The target is MaoC domain protein dehydratase.

Target sequence: MNYDDLSEGDSLPTRTIENIRREDTKLMAAILQDPYPPHFDHERCDELDFPGLLHQGPANLSYVLQAVSETLESPADVRSIDVRYQEMVFADQTVHAEAVVEEKRIDGDDGVVTFSVELKTAADDIVMAGTVDATVPRTDEASIE

Starting binder sequence: MLFAYLFRLMRRLLRHRDEPRRTVTERLPDGRVVTLTYEDHPDGTSTLKFRNARNAIEAERAA

The predicted pose of the binder on its target:
């Protein structure tokens, strides 16, 4: 999908992560070297009155970026990310990452798109919301029509 | 694994979680400068800002 295929207001395909696995939450704690016990210790979760293992913010961001990444050729195409983390996500939950084309513009030779992004739970609670700006490939004609 | 370097930057932010606002800056081999800023807010939310400055814009000096 390229710049010319997108229109302002378009929704990209939803990226859904169903039933976040407890094992993936524990594995992510090791990958991030994040020793915060609610990521892997159920007793600590009980003490904090959490409904399960706390899924990591960096993992949640990655789901949002996956929703945008189908329009990108490279991670280097991401110019900016501006997001707010609003709610926690726990293992066993389902989340949906959505992206909407908010604005398109030409910057020199580059097609630049601003995506409005969000991550929601199955209950429609917004976990994360904001924008991603990225260079999206254009047709290789600098057109003179 | 599409954004492995972003995960590495976020890992560096986790090492500095004692401060309410944290910034990590890295210069890539091709001369680009990437900046990741994370800020905790009093209402319990947090913001994350990523910038990828292709020509380092006047050194943005300021990030």
């Amino acid at each position: 999908m390229n710049y010319d295929d997108l229109s302002e207001g378009d929704s990209l395909p939803t990226r859904t992560i169903e039933n976040i696995r407890r094992e993936d939450t524990k594995l992510m704690a090791a990958i991030l070297q994040d020793p915060y016990p609610p990521h892997f210790d159920h007793e600590r979760c009980d003490e904090l009155d959490f409904p399960g293992l706390l899924h990591q913010g960096p993992a949640n961001l990655s789901y949002v970026l996956q929703a945008v990444s189908e329009t990108l050729e490279s991670p280097a195409d991401v110019r900016s990310i501006d997001v707010r983390y609003q709610e926690m996500v726990f293992a066993d939950q389902t989340v949906h990452a959505e992206a909407v084309v908010e604005e398109k513009r030409i910057d020199g030779d580059d097609g630049v798109v601003t995506f409005s992004v969000e991550l929601k739970t199955a209950a429609d609670d917004i976990v994360m919301a904001g924008t991603v700006d990225a260079t999206v490939p254009r047709t290789d004609e600098a057109s003179i029509e | 694994m599409l954004f492995a370097y972003l995960f590495r930057l976020m890992r560096r932010l986790l090492r500095h979680r004692d401060e309410p606002r944290r910034t990590v800056t890295e210069r890539l081999p091709d001369g680009r400068v990437v900046t990741l800023t994370y800020e905790d807010h009093p209402d319990g939310t947090s913001t994350l800002k990523f910038r990828n400055a292709r020509n380092a814009i006047e050194a943005e000096r300021a990030a």

Every structure and every effect on binding described here comes from computation, not from experiment.

Assess whether the binder is likely to gain or lose affinity with the mutations leucine 2 to valine and leucine 14 to glutamine.

Likely neither; predicted affinity holds. In the binder's first helix, Val2 rests on target Pro75, which Leu2 only grazes, while Gln14 lies against target Asp34 much as leucine does. The starting sequence remains the parent, the best design so far and the one that receives the next mutations.

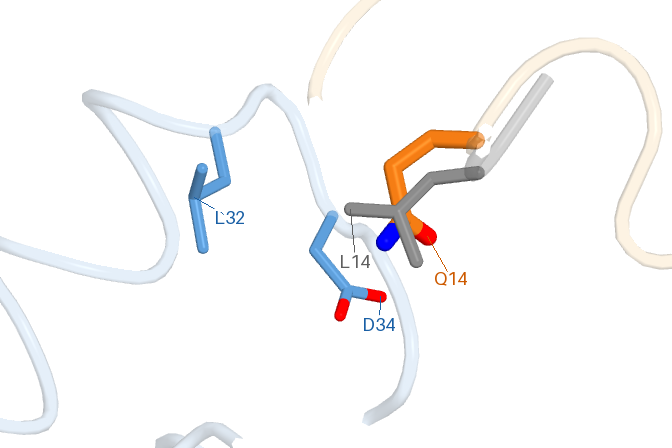
Leucine 14 to glutamine, with the old side chain in gray, the new one in orange, and target Leu32 and Asp34 in blue. In every panel, a dashed line is a polar contact in that particular model; the description keeps to bonds found in a majority of the models.

Is the interaction likely to be reinforced by leucine 2 to methionine together with lysine 49 to serine?

No, it is predicted to be left as is. Binder Met2 reaches target Ser69, Leu72, Ser74 and Pro75, and Ser49, on the third strand, hydrogen bonds to target Asp82. Binder Arg51 loses its hydrogen bond to the backbone of target Ile81, which may offset these additions. The parent stays.

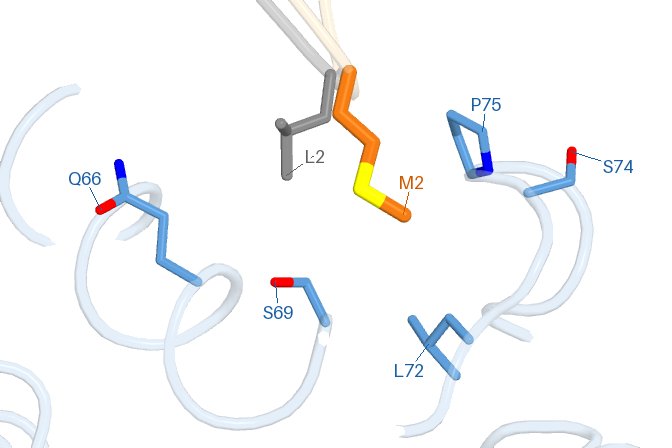
Leucine 2 to methionine beside target Gln66, Ser69, Leu72, Ser74 and Pro75.

Is the valine 34 to leucine design an improvement over the parent for binding the target?

Yes, a predicted improvement, and it becomes the new parent. The contacts do not explain why: neither side chain at this second-strand position steadily touches the target, and the only other change is that binder Phe3 loses contact with target Val78.

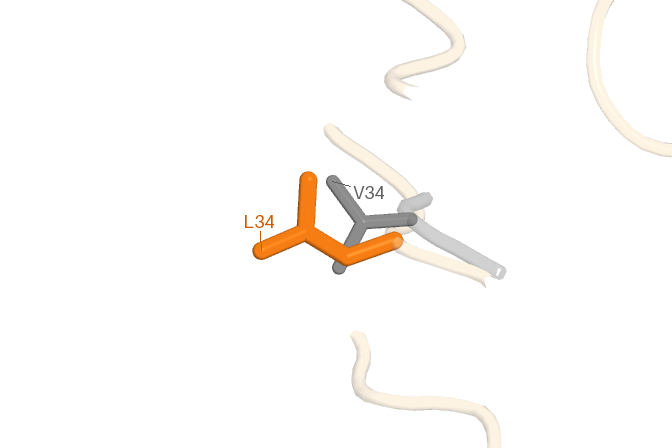
Valine 34 to leucine, with no target residue near enough to show.

Say we engineer threonine 45 to isoleucine and leucine 48 to phenylalanine into the binder. Gain, loss, or no real change in binding?

A predicted loss, so neither is kept. On the third strand, Ile45 still touches target Arg84 but lacks the hydroxyl to hydrogen bond with it. Phe48 lies against target Leu61, Ile81 and Val83 but gives up leucine's contact with Tyr85. Either mutation could be responsible.

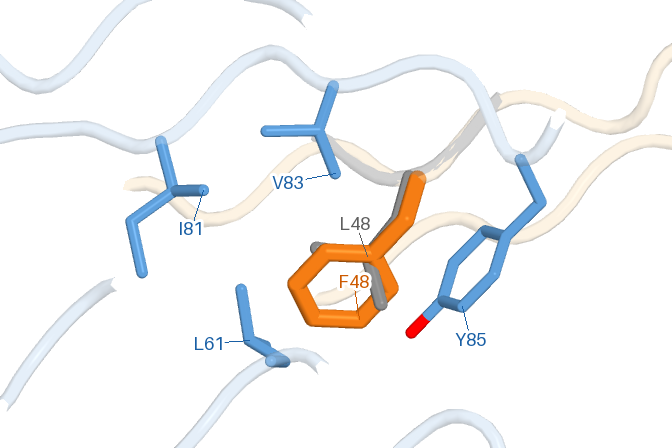
Leucine 48 to phenylalanine among target Leu61, Ile81, Val83 and Tyr85.

Does the leucine 13 to alanine design hold on to the target more tightly?

Seemingly not; its modelled grip stays similar, and the parent is unchanged. Neither residue at this first-helix position makes lasting contact with the target, which probably explains why the shorter side chain is tolerated. Binder Phe7 picks up target Ile31 without evident benefit.

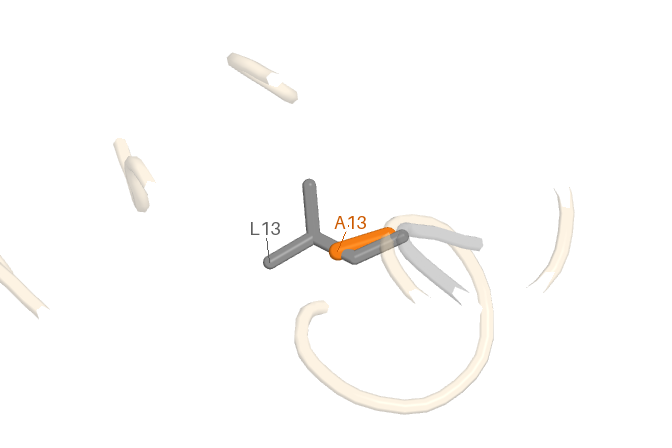
Leucine 13 to alanine, with no target residue close enough to draw.

Assess whether the design with phenylalanine 3 to methionine and lysine 49 to histidine is likely to gain or lose affinity.

It is predicted to gain affinity, and both mutations join Leu34 in the new parent. Binder Met3, in the first helix, touches target Ser62 where Phe3 meets Leu65. His49 rests against target Asp82 and hydrogen bonds to it, whereas lysine hardly reaches it. Elsewhere, binder Phe7 gains target Ile31, Met10 leaves target Leu61, and Arg17 loses its salt bridge to target Asp34. Flexible methionine or the histidine ring may fit better, but neither can be credited alone.

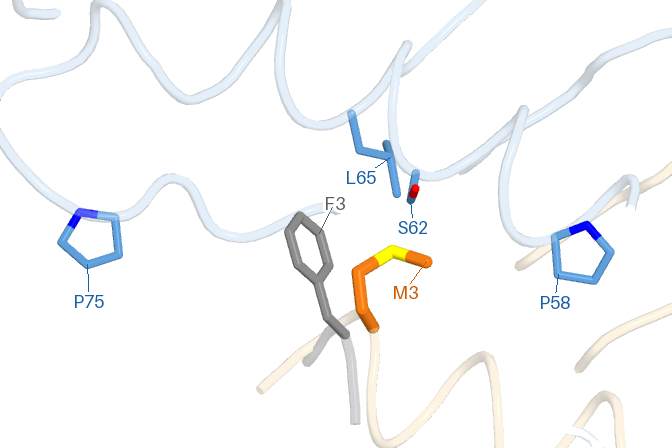
Phenylalanine 3 to methionine near target Pro58, Ser62, Leu65 and Pro75.

Is the interaction likely to be reinforced by threonine 47 to aspartate plus alanine 63 to glutamine?

No, it is expected to stay as it is, and the parent stands. On the third strand, Asp47 replaces threonine's simple contact with target Arg84 by a salt bridge, but binder Thr45 loses its hydrogen bond to that arginine. Binder Arg17 regains target Asp34, while position 63, at the chain's end, stays out of the interface.

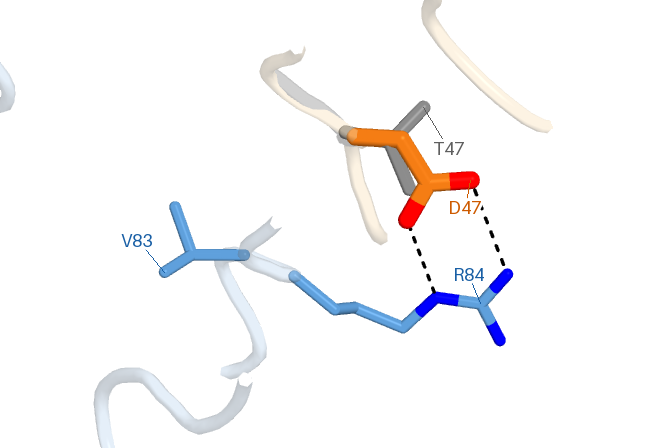
Threonine 47 to aspartate beside target Val83 and Arg84.

Is the design with arginine 27 to threonine and threonine 47 to aspartate an improvement over the parent?

No, its predicted binding is on par, and it is set aside. Position 27, on the binder's first strand, has no stable target contact before or after. Asp47 again pairs with target Arg84 while the hydrogen bond from binder Thr45 disappears.

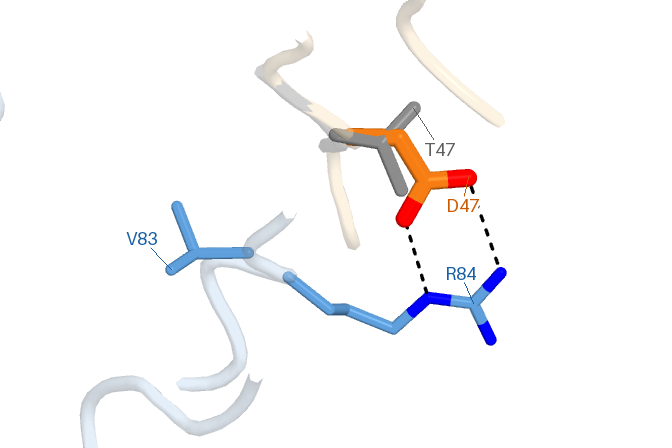
Threonine 47 to aspartate, shown with target Val83 and Arg84.

Say we put methionine 3 to phenylalanine and arginine 32 to histidine into the binder. Gain, loss, or no real change?

A computed loss, so the parent stays. Phe3 contacts target Leu65 and Pro75 instead of Ser62, and binder Phe7 slips off target Ile31. In the parent, Arg32 on the second strand forms a salt bridge with target Asp77, which the shorter, mostly neutral histidine does not replace. That is a plausible cause, though position 3 may contribute.

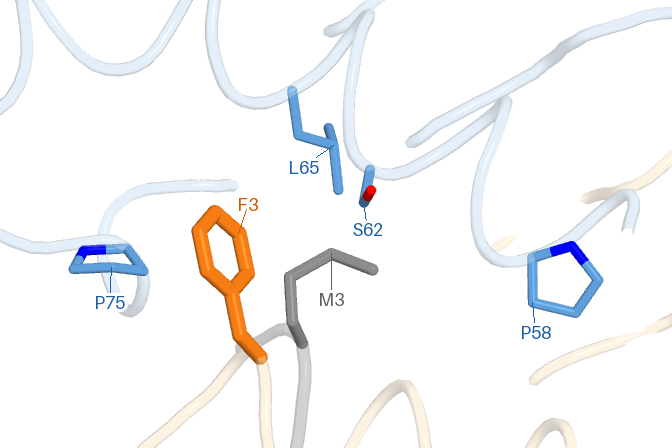
Methionine 3 to phenylalanine near target Pro58, Ser62, Leu65 and Pro75.

Does the design with arginine 15 to threonine and arginine 32 to tyrosine hold the target more tightly?

Seemingly not; its predicted grip loosens, and both mutations are dropped. Binder Arg15, in the first helix, only brushes target Gln33, so threonine has little contact to lose. Uncharged Tyr32 forfeits the salt bridge to target Asp77. Contacts gained elsewhere, including binder Arg17 with target Asp34, apparently do not compensate.

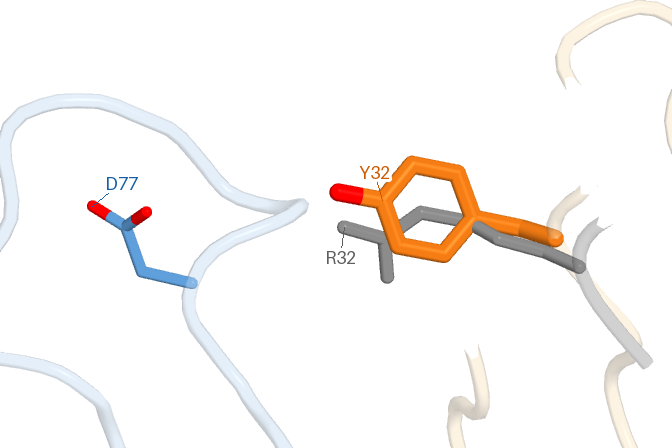
Arginine 32 to tyrosine, shown with target Asp77.

Assess whether leucine 48 to phenylalanine alone is likely to raise or lower affinity.

Predicted affinity falls, so the parent keeps leucine. Binder Leu48 nestles among target Leu61, Ile81, Val83 and Tyr85. Phenylalanine preserves the backbone hydrogen bond with Val83 but loses Tyr85, suggesting that the larger, rigid ring fits this hydrophobic patch poorly.

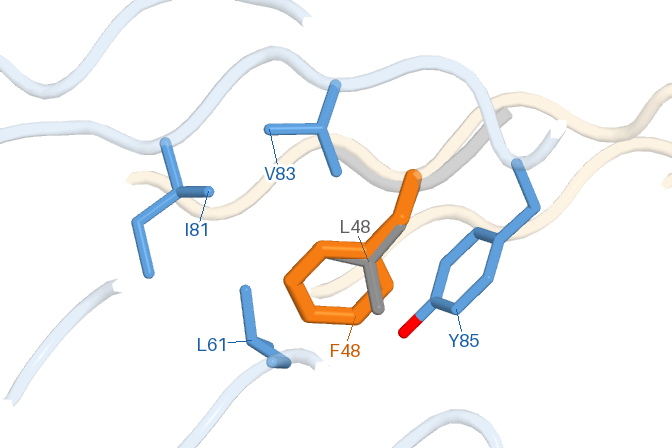
Leucine 48 to phenylalanine against target Leu61, Ile81, Val83 and Tyr85.

Is the interaction likely to be reinforced by phenylalanine 7 to tryptophan with threonine 45 to lysine?

No, it is predicted to be undermined, and neither is kept. In the first helix, Trp7 retains target Met28, Leu32 and Pro58 but loses Ile31. Lys45 trades the hydrogen bond to target Arg84 for one to the backbone of target Gln86, and puts a positive charge beside the arginine. Ring bulk, charge repulsion or both may be at fault.

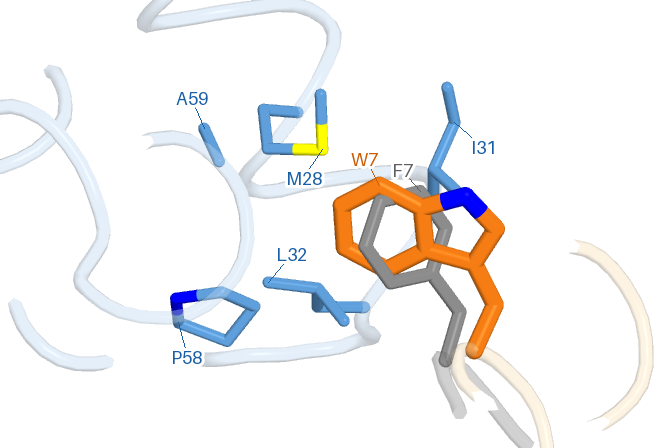
Phenylalanine 7 to tryptophan among target Met28, Ile31, Leu32, Pro58 and Ala59.

Is the leucine 48 to glutamine design an improvement over the parent?

No, it is computed to bind on par, and leucine stays. Gln48 gives up side-chain packing with target Leu61, Ile81 and Val83, but keeps the backbone bond to Val83 and both touches and hydrogen bonds to Tyr85. The new polar bond may make up for the lost hydrophobic contact.

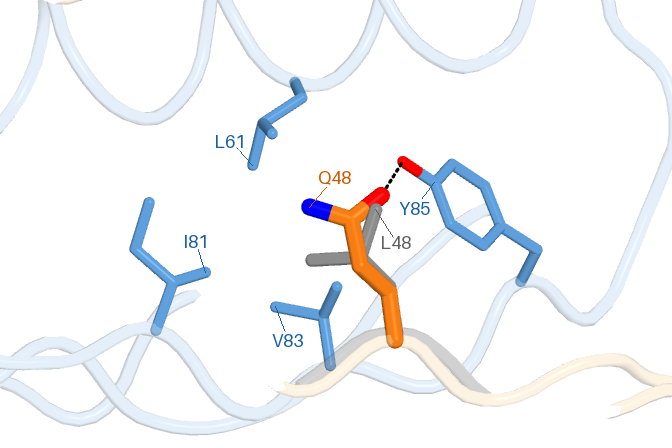
Leucine 48 to glutamine among target Leu61, Ile81, Val83 and Tyr85.

Say we introduce tyrosine 38 to alanine and leucine 48 to phenylalanine. Gain, loss, or no real change in binding?

A predicted loss, leaving the parent in place. Ala38 removes the second strand's contact with target Tyr85. Phe48 touches target Val83 and Tyr85 here, but not Leu61 or Ile81. Since Phe48 is unfavorable by itself, the cost of removing Tyr38 remains uncertain.

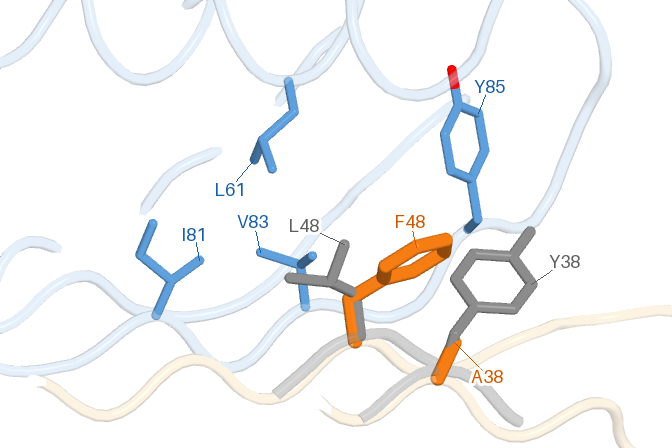
Leucine 48 to phenylalanine and tyrosine 38 to alanine, with target Leu61, Ile81, Val83 and Tyr85.

Does the binder hold on more tightly with threonine 47 to aspartate alone?

Seemingly not; its computed grip stays similar, and the parent keeps threonine. The salt bridge from Asp47 to target Arg84 again comes at the expense of binder Thr45's hydrogen bond. The two side chains appear to compete for the same arginine, making the exchange roughly even.

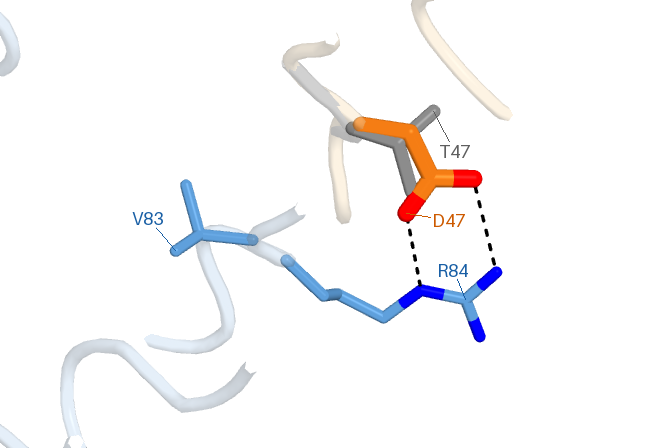
Threonine 47 to aspartate next to target Val83 and Arg84.

Assess whether the asparagine 52 to tryptophan design is likely to gain or lose affinity.

It is predicted to lose a great deal, and is discarded. Binder Asn52, on the third strand, hydrogen bonds to target Asp77 and the backbone of Val78, and pairs its own backbone with that of target Arg79. Tryptophan loses all these bonds and merely leans on Arg79, while binder Phe7 loses target Ile31 and Leu32. The bulky ring probably cannot sit where the small amide secures the strand.

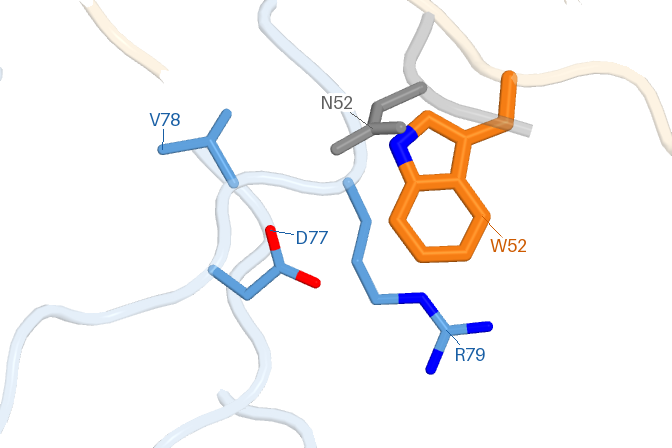
Asparagine 52 to tryptophan beside target Asp77, Val78 and Arg79.

Is the interaction likely to be reinforced by phenylalanine 7 to tyrosine and phenylalanine 50 to histidine?

No, it is expected to weaken, so the parent stays. Tyr7 loses target Ile31, and His50, on the third strand, keeps target Ile81 but loses Val78. The salt bridge from binder Arg32 to target Asp77 also goes. More polar rings may suit these hydrophobic surfaces less well, though the two effects cannot be separated.

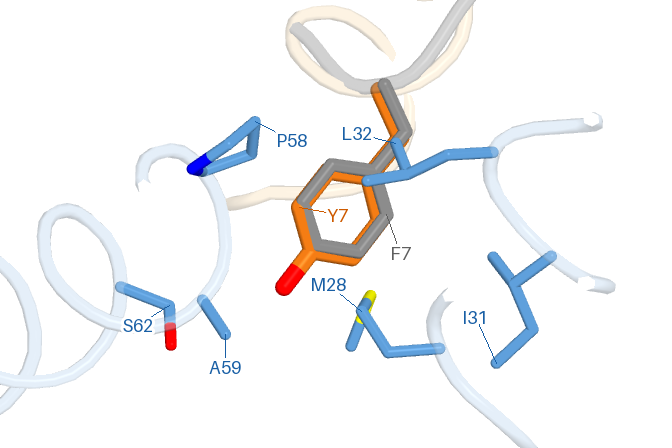
Phenylalanine 7 to tyrosine near target Met28, Ile31, Leu32, Pro58, Ala59 and Ser62.

Is the arginine 15 to alanine design an improvement over the parent?

No, predicted binding is on par, and the mutation is not kept. Only a glancing contact with target Gln33 disappears. This tolerance suggests that Tyr32 accounts for the earlier loss in the design that also carries Thr15.

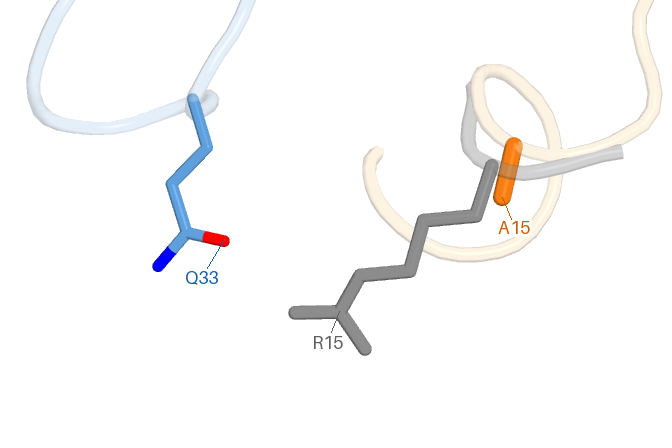
Arginine 15 to alanine near target Gln33.

Say we engineer arginine 61 to alanine into the binder. Gain, loss, or no real change?

No real change is predicted, and the parent stands. Neither side chain at this second-helix position engages the target. Binder Arg17 recovers its salt bridge to target Asp34, a contact that comes and goes without tracking the outcomes.

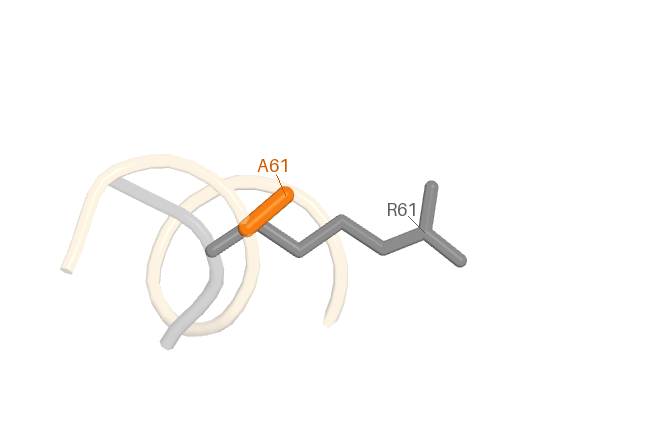
Arginine 61 to alanine, with no target residue near enough to appear.

The best design overall carries phenylalanine 3 to methionine, valine 34 to leucine and lysine 49 to histidine. It is predicted to bind far better than the starting binder, and its interface is modelled with confidence.

Final sequence: MLMAYLFRLMRRLLRHRDEPRRTVTERLPDGRVLTLTYEDHPDGTSTLHFRNARNAIEAERAA

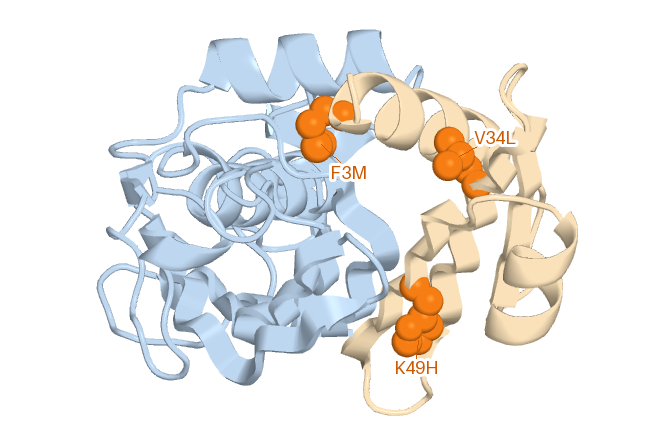
The whole final complex, with the target in pale blue, the binder in pale orange, and the side chains that differ from the start as orange spheres.

The predictions favor a binder whose third strand pairs with the target's strand from Arg79 to Tyr85, through the backbones of binder Ser46, Leu48, Phe50 and Asn52. They favor a small hydrogen-bonding amide at 52 and a medium-sized side chain at 48, where leucine and glutamine do about equally well. Phenylalanine appears to suit binder position 50, against target Val78 and Ile81, and position 7, against target Met28, Ile31, Leu32 and Pro58.

Around this core, the favored design matches the target's charged residues with polar partners: binder Arg32 for Asp77, His49 and Arg51 for Asp82, and Thr45 for Arg84. Binder Met3 and His49 are supported as a pair, and Leu34 helps for reasons the contacts leave open.

The predictions argue most strongly against tryptophan at 52, and plainly against phenylalanine at 48. On the less direct evidence of paired mutations, they also discourage replacing binder Arg32 or Thr45, using larger rings at 7, or placing histidine at 50. An added salt bridge from position 47 brings no expected gain, apparently because it displaces a bond already there.